Scientist: An exposed phenylalanine sits on one strand of our target, a helix-turn-helix transcriptional regulator from Pseudomonadota. The target's sequence is MHRLINLLTGPWTTYILWLIRSQGPQRFGQLRKHMPKISAKVLTERLRMLEEEKIIDRFQEETIPPKVTYSLTKRGKELDKILDEINKIAKKWYRG

The starting nanobody, our initial reference, is EVQLVESGGGLVQAGGSLRLSCVASGITLSKHISAWYRQPPGNERDWVATIHKDNDYEADSVKGRFTVSRDNAKNTLYLQMNSLEPEDTATYYCWDSKRNIWGQGTLVTVSS

Folding the sequences together gives this model.
């Protein structure tokens, strides 16, 4: 219980998950575009945590500089109902 | 040369089913993130479903109706579309994360 709550309540973390779940595979730059106030350091840290928890996977292209794309795992998909209920409430409260 | 070629689109009645195929050449789909996108007439391209390694997932709008899969021996990505609705009418595109490559698309038209 505590480990998952700490993960999901971190700044930007749940929104990152929502973006990958709702819009499909995402590159780092695509995620930053949705969150213009996030620093690159924070986004990197959040993505690393999600990868370590096996909630997302990353694919790194062997280019210079490397291009990285993130996608949802089966474990990450288990959060679907939680993200759905958050979105429903947000739309109701903020007309969003 | 790298190519993604979609096929299996066509005209289908609401409630019907179609299976789309995407044959890849020049890349190995099982090593990458692969996805289906669709572009409804006059609209932006929307994500439909993704597969990477053992992980697959679908957009909410098609959840329970569409299933993405891959045949590694044939280097082919599939989209099984069931319970089709008129709002599923779109050009469907195969996508691979290697060099951000797209197919040319296959048109699916769902009539009421």
């Amino acid at each position: 219980m505590h480990r998952l709550i700490n993960l999901l309540t971190g700044p930007w973390t749940t929104y990152i998950l929502w973006l990958i779940r709702s819009q499909g595979p995402q590159r780092f730059g695509q995620l930053r575009k949705h969150m213009p106030k996030i620093s690159a350091k924070v986004l990197t840290e959040r993505l690393r945590m999600l990868e370590e928890e096996k909630i997302i996977d990353r694919f790194q292209e062997e280019t210079i500089p490397p291009k990285v794309t993130y996608s949802l795992t089966k474990r990450g998909k288990e959060l679907d109902k939680i993200l759905d209920e958050i979105n429903k409430i947000a739309k109701k409260w903020y007309r969003g | 040369e790298v190519q993604l070629v979609e096929s299996g689109g066509g005209l289908v009645q609401a409630g019907g089913s179609l299976r789309l195929s995407c044959v890849a050449s020049g890349i190995t789909l099982s090593k990458h993130i692969s996805a289906w996108y669709r572009q409804p007439p006059g609209n932006e391209r929307d994500w439909v479903a993704t597969i990477h390694k053992d992980n697959d997932y679908e957009a909410d709008s098609v959840k329970g109706r569409f299933t993405v899969s891959r045949d590694n021996a044939k280097n082919t990505l599939y989209l099984q579309m069931n319970s089709l609705e008129p709002e599923d009418t779109a050009t469907y595109y195969c996508w691979d994360s290697k060099r951000n490559i797209w197919g040319q698309g296959t048109l699916v038209t769902v009539s009421s």

Colleague: All structures and binding effects here are computed rather than measured. Numbering runs sequentially, without an antibody scheme. Changed residues are the binder's, and those they touch are the target's.

Scientist: Take tyrosine in place of Thr50, proline in place of Glu58 and leucine in place of Asn100. Thr50, in CDR2, rests on Pro25; the others graze Lys77 and Arg27. Is binding preserved, improved or reduced?

Colleague: Greatly reduced, in the prediction. No reliable pose emerges. Tyrosine may crowd Pro25, and proline restricts the backbone.

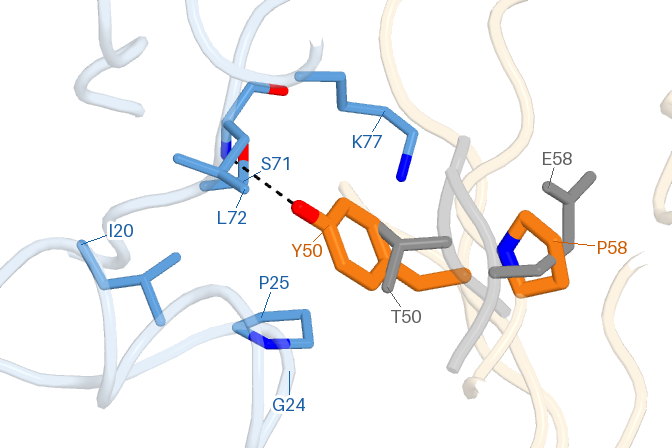
Tyrosine in place of Thr50 and proline in place of Glu58 near Pro25 and Lys77, with old side chains gray, new ones orange and target residues blue. In every panel, a dashed line is a polar contact in that particular model; the description keeps to bonds found in a majority of the models.

Scientist: Would leucine in place of Lys31, phenylalanine in place of His32 and alanine in place of Tyr57 help or hurt? In CDR1, Lys31 brushes Phe59 and His32 lies against it. Tyr57, in CDR2, contacts Leu72 and Lys77 and hydrogen-bonds to Leu72's backbone.

Colleague: Hurt badly, by prediction. The placement is uncertain, but alanine could replace neither the ring nor the hydroxyl.

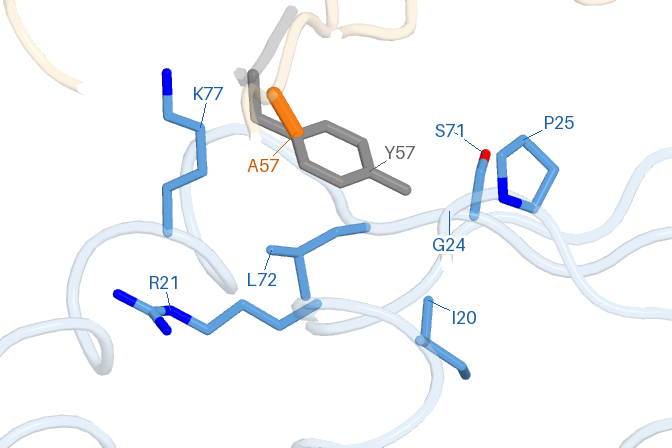
Alanine in place of Tyr57, near Leu72 and Lys77.

Scientist: Try glutamine in place of Thr50, tryptophan in place of His52 and isoleucine in place of Asp56, all in CDR2. Thr50 meets Pro25, His52 touches Asp57 and hydrogen-bonds to Ser71, and Asp56 grazes Lys77. Is binding lower or higher?

Colleague: Predicted binding is much lower, without a dependable pose. Two enlarged side chains may overcrowd the strand surface.

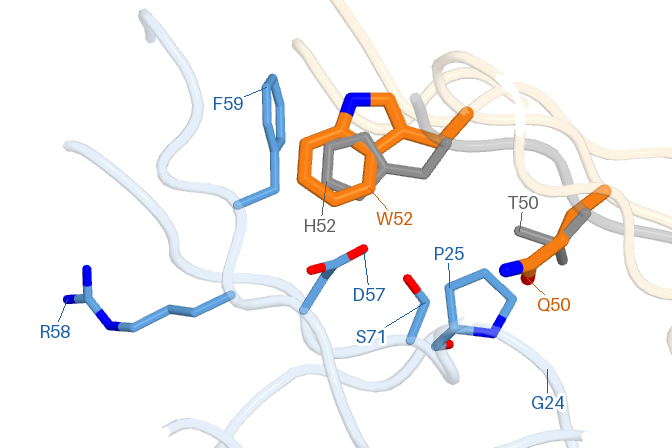
Tryptophan in place of His52 and glutamine in place of Thr50, near Pro25, Asp57 and Ser71.

Scientist: In CDR2, Lys53 and Asp54 just reach Asp57 and Lys74, respectively. Do asparagine in place of Lys53 and isoleucine in place of Asp54 undermine the reference?

Colleague: Yes, predicted binding falls and the docking is unclear. Both lose a charge opposite to their neighbor's, which may matter even at a distance.

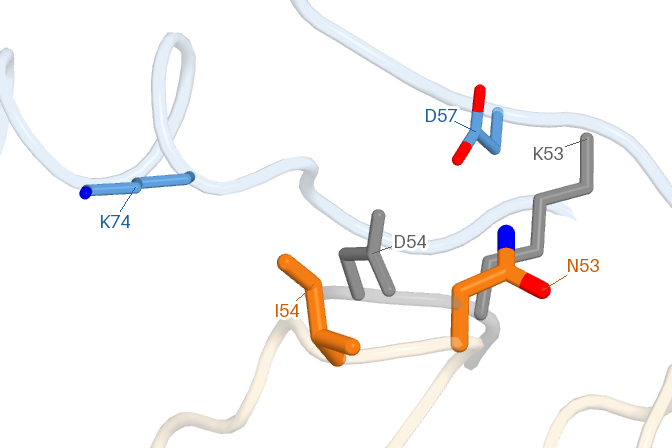
Asparagine in place of Lys53 and isoleucine in place of Asp54, near Asp57 and Lys74.

Scientist: Do glutamate in place of Asp56, phenylalanine in place of Ser97 and tyrosine in place of Asn100 give better affinity? Ser97, in CDR3, contacts Phe59; the others skim Lys77 and Arg27.

Colleague: No, far poorer predicted affinity, with no convincing pose. CDR3 may lack room for the rings.

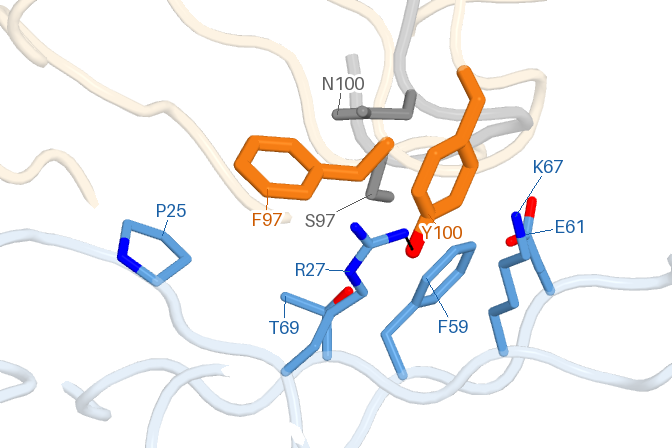
Tyrosine in place of Asn100 and phenylalanine in place of Ser97, near Arg27 and Phe59.

Scientist: What happens to binding with threonine in place of Asp54 and valine in place of Asp56, which lightly touch Lys74 and Lys77?

Colleague: The computed binding is sharply reduced and the pose unresolved. These aspartates may complement the lysines or help shape CDR2.

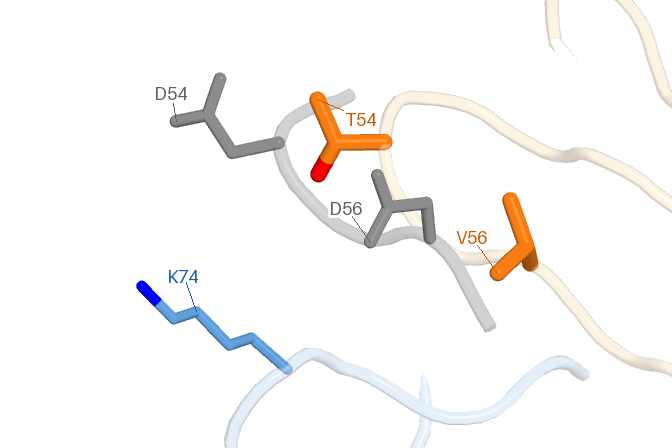
Valine in place of Asp56 and threonine in place of Asp54, near Lys74.

Scientist: Would serine in place of His32, arginine in place of Lys53 and aspartate in place of Asn100 help? His32 leans on Phe59; the others hardly reach Asp57 and Arg27.

Colleague: They are predicted to help, and this becomes the reference. Ser32 keeps Phe59, Arg53 forms a salt bridge with Asp57, Asp100 meets Arg27, and Lys98 gains Phe59. Charge matching probably contributes, though no change is isolated.

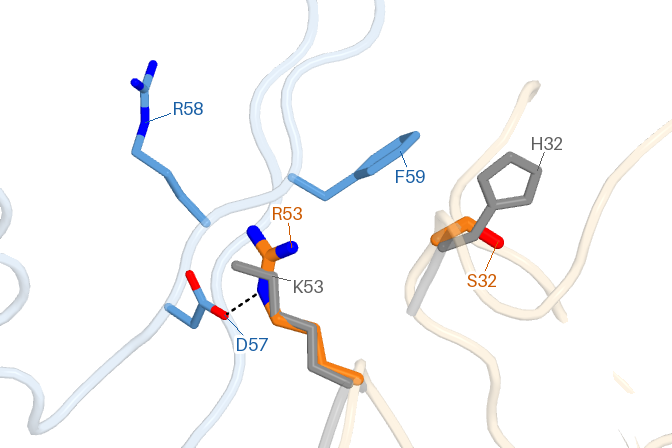
Arginine in place of Lys53 and serine in place of His32, near Asp57 and Phe59.

Scientist: Is binding higher or lower with valine in place of Asn55 and phenylalanine in place of Tyr57? Asn55, in CDR2, touches Thr73 and Lys74. They hydrogen-bond to the backbones of Lys74 and Leu72, respectively.

Colleague: Lower, as modelled. Both still pack against the target, but those hydrogen bonds vanish. Exposed backbone seems to need polar partners.

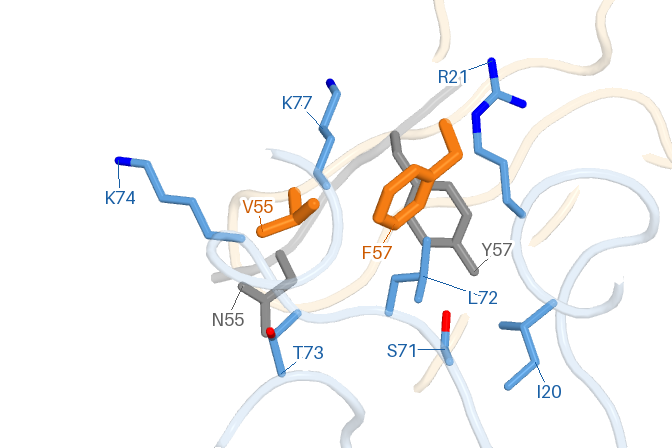
Phenylalanine in place of Tyr57 and valine in place of Asn55, near Leu72, Thr73, Lys74 and Lys77.

Scientist: Do tyrosine in place of Ile33, aspartate in place of Thr50 and asparagine in place of Asp56 undermine the reference? Ile33, in CDR1, nestles among Pro25, Phe59, Thr69 and Ser71. Thr50 touches Pro25, and Asp56 now lacks a steady partner.

Colleague: Yes, severely, in a prediction with no trustworthy pose. Tyrosine may overfill that hollow, and charge suits Pro25 poorly.

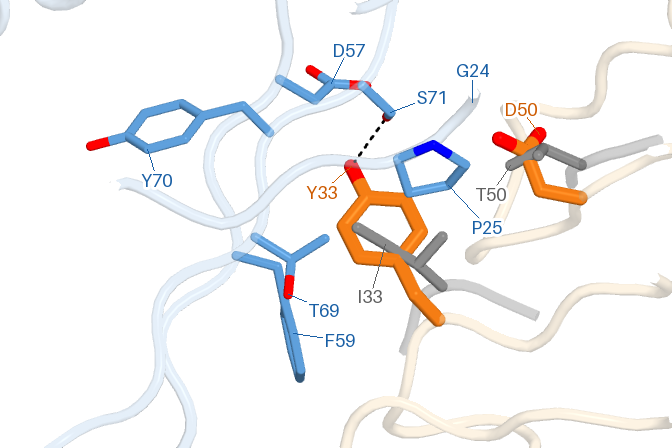
Tyrosine in place of Ile33 and aspartate in place of Thr50, near Pro25, Phe59, Thr69 and Ser71.

Scientist: Do asparagine in place of Lys31, which grazes Phe59, and leucine in place of Ile33, in that hollow, improve affinity?

Colleague: No, predicted affinity is about equal, so the reference stays. Asn31 remains peripheral and Leu33 keeps the same partners, consistent with its similar size and hydrophobicity.

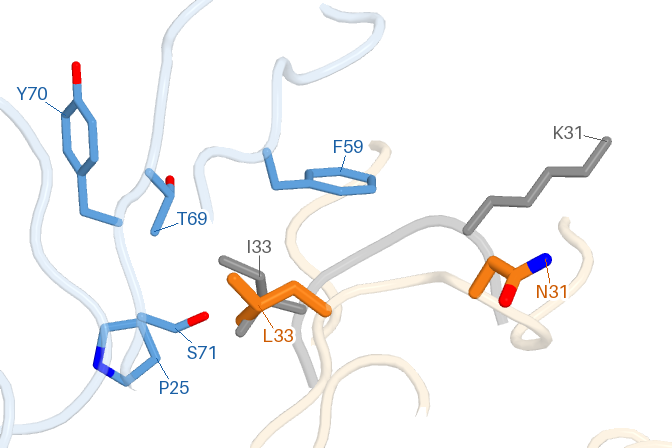
Leucine in place of Ile33 and asparagine in place of Lys31, near Pro25, Phe59, Thr69 and Ser71.

Scientist: Is binding preserved with glutamate in place of Asp56, which has no stable contact, and tyrosine in place of Ser97, against Phe59?

Colleague: It is predicted to drop steeply, with no settled pose. A ring at 97 may clash, but both such mutants also carry Glu56, so the cause is ambiguous.

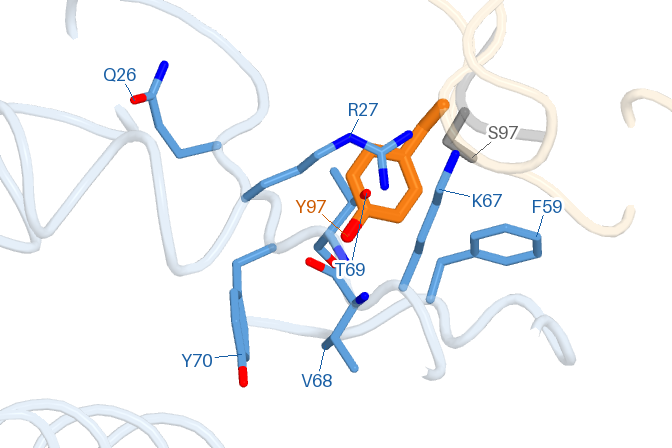
Tyrosine in place of Ser97 near Arg27, Phe59 and Thr69, with the mutant laid onto the reference's pose.

Scientist: Would glutamate in place of Ser32 and phenylalanine in place of Asp54 help or hurt? Ser32 contacts Phe59, and Asp54's backbone now hydrogen-bonds to Lys74.

Colleague: The prediction says hurt, considerably, and offers no firm placement. Glutamate might be repelled by the target's nearby Asp57 and Glu61.

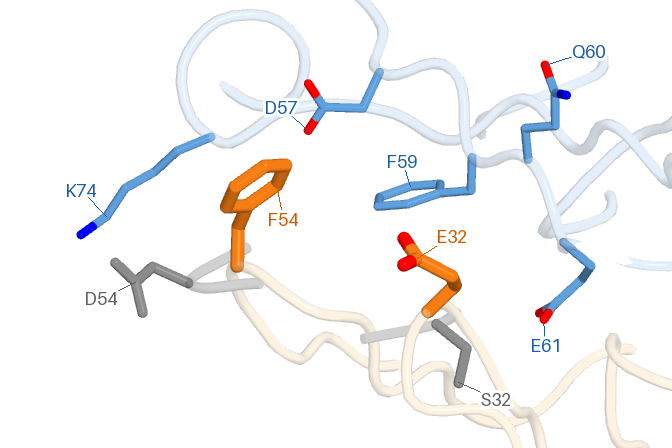
Glutamate in place of Ser32 and phenylalanine in place of Asp54, near Asp57, Phe59, Glu61 and Lys74.

Scientist: With the same starting contacts, is binding lower or higher with alanine in place of Ser32 and phenylalanine in place of Asp54?

Colleague: Lower in the model, though less drastically. Ala32 keeps Phe59, while Phe54 loses the hydrogen bond. These two mutants differ only at 32, suggesting alanine fits there better than glutamate.

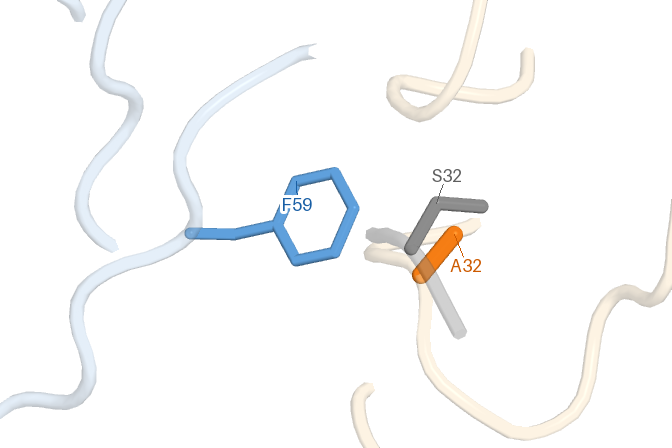
Alanine in place of Ser32, beside Phe59.

Scientist: Do arginine in place of Tyr57 and leucine in place of Arg99 undermine the reference? Tyr57 holds Leu72 and Lys77; Arg99, in CDR3, bonds to Glu61 through its backbone.

Colleague: Yes, heavily, by prediction. Arg57 gains a salt bridge with Asp80 but loses the Leu72 hydrogen bond and approaches the positive Arg21. Leu99 moves to Thr63 and Lys67. Repulsion and lost bonds may outweigh the gains.

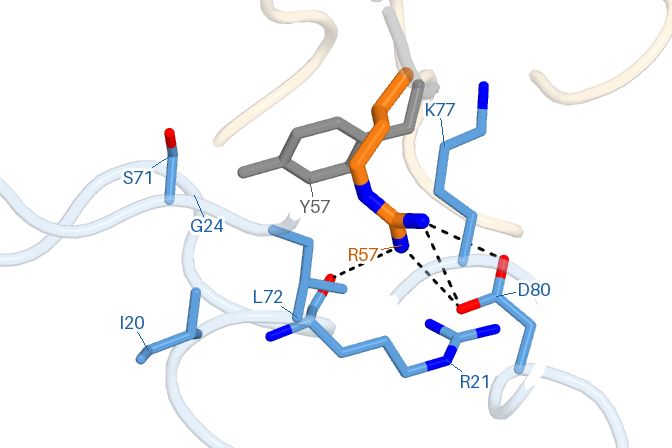
Arginine in place of Tyr57, near Arg21, Leu72, Lys77 and Asp80.

Scientist: Do leucine in place of His52 and arginine in place of Lys98 give better affinity? His52 contacts Asp57 and Ser71; Lys98, in CDR3, lies on Phe59.

Colleague: Yes, better predicted affinity, making this the reference. The pose shifts: Leu52 covers Pro25 and Phe59, while Arg98 touches Thr63 and bonds through its backbone to Lys67. Hydrophobic packing may repay the lost Ser71 hydrogen bond, though either change could be responsible.

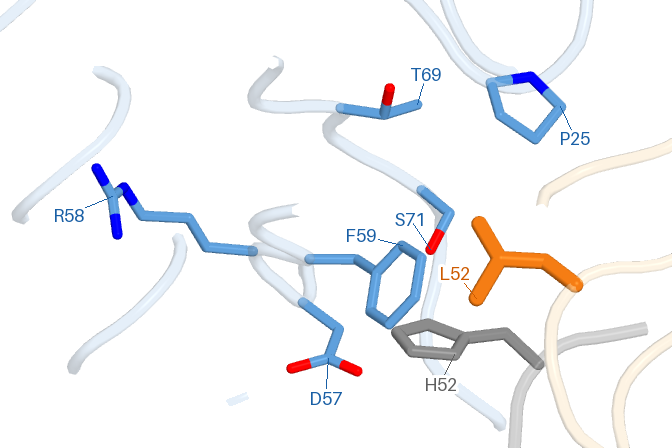
Leucine in place of His52, near Pro25, Asp57, Phe59 and Ser71.

Scientist: How does binding fare with asparagine in place of Ser97 and valine in place of Asp100? Ser97 now hydrogen-bonds to Arg27, Glu61 and Lys67, and Asp100 forms salt bridges with Arg27 and Lys67.

Colleague: Predicted binding is much reduced. Asn97 bonds to Arg27, Glu61 and Thr69, but Val100 merely brushes Lys67. Losing both salt bridges is a likely cost.

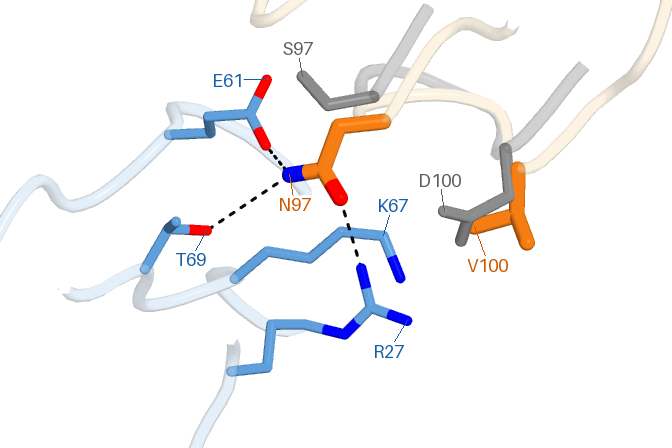
Asparagine in place of Ser97 and valine in place of Asp100, near Arg27, Glu61, Lys67 and Thr69.

Scientist: Would leucine in place of Ile33, alanine in place of Ser97 and lysine in place of Arg99 help? Ile33 touches Phe59 and Thr69, Ser97 has those hydrogen bonds, and Arg99 grazes Lys67.

Colleague: They help, as computed, and become the reference. In another shifted pose, Leu33 adds Pro25, Ala97 sits on Phe59, and Lys99 forms a salt bridge with Glu62. Leu33 came in a neutral mutant earlier, so CDR3 or the new pose may matter more.

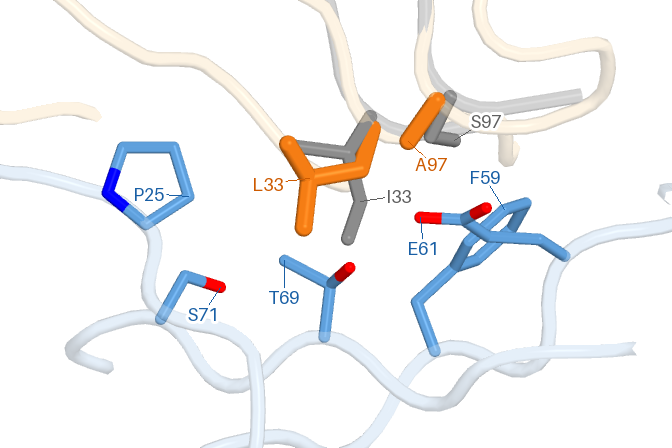
Leucine in place of Ile33 and alanine in place of Ser97 near Pro25, Phe59 and Thr69, with the old binder laid onto the new pose.

Scientist: Arg53 pairs with Asp57, and Asp54's backbone bonds to Lys74. Is binding higher with lysine in place of Arg53 and tryptophan in place of Asp54?

Colleague: Far lower, the prediction says, with the docking in doubt. Lysine may grip Asp57 less well, and every mutant replacing Asp54 so far scores worse.

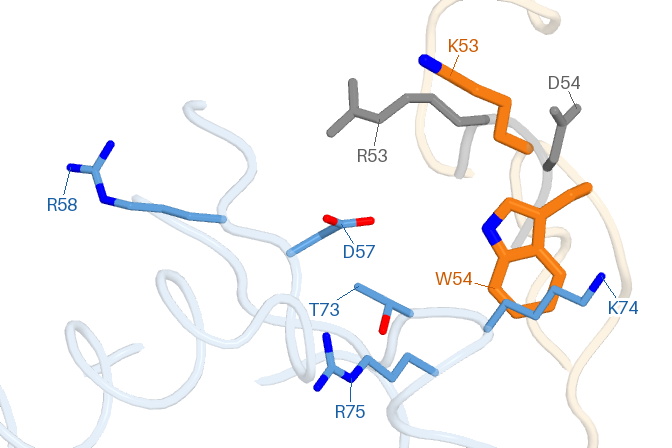
Tryptophan in place of Asp54 and lysine in place of Arg53, near Asp57 and Lys74.

Scientist: Do threonine in place of Ser34 and arginine in place of Leu52 undermine the reference? Ser34, in CDR1, makes no lasting contact; Leu52 rests on Asp57 and Phe59.

Colleague: No, they build on its predicted binding and are kept. Arg52 retains both partners and adds a salt bridge with Asp57, plausibly because it combines a hydrocarbon stem with a charged tip. Thr34 has no steady partner, so contacts cannot explain any contribution from it.

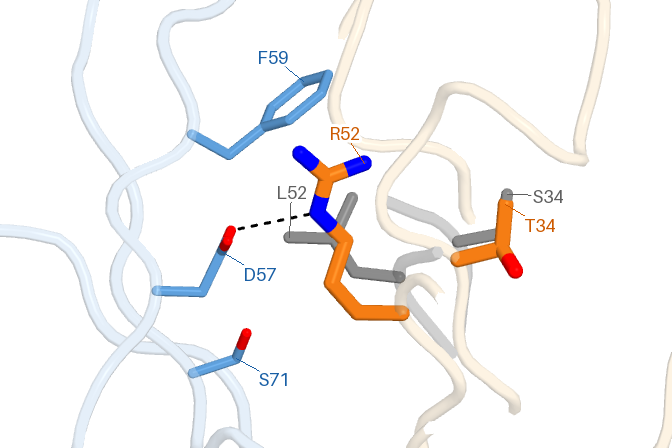
Arginine in place of Leu52 and threonine in place of Ser34, near Asp57, Phe59 and Ser71.

Scientist: Which design is best overall?

Colleague: That last mutant, with a confidently modelled interface and far better predicted binding than the start: EVQLVESGGGLVQAGGSLRLSCVASGITLSKSLTAWYRQPPGNERDWVATIRRDNDYEADSVKGRFTVSRDNAKNTLYLQMNSLEPEDTATYYCWDARKDIWGQGTLVTVSS

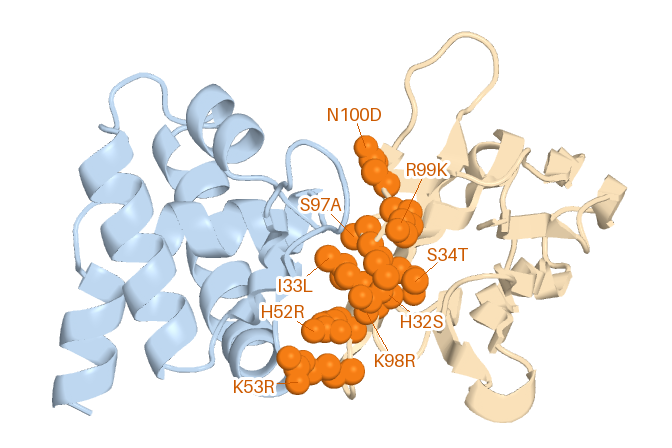
The final complex, target pale blue and binder pale orange, with side chains that differ from the start as orange spheres.

Scientist: What does this target want from a binder?

Colleague: The predictions favor a snug center over the target's Pro25 and Phe59: leucine or isoleucine at 33, small residues at 32 and 97, and Thr50, Trp47 and Trp95 retained. Around it they favor matched charges: Arg52 and Arg53 for the target's Asp57, Arg98 and Lys99 for Glu62, and Asp100 for Arg27. The unchanged framework residues Asp60 and Lys63 pair with the target's Arg21 and Asp80. The binder's Asn55 and Tyr57 supply hydrogen bonds to the backbone around Leu72.

They disfavor aromatic bulk at 33, 50, 52 or 97, removing those hydrogen-bonding groups, and replacing Asp54 or Asp56, despite their sparse contacts. Since changes come in groups, each single-position preference remains an inference.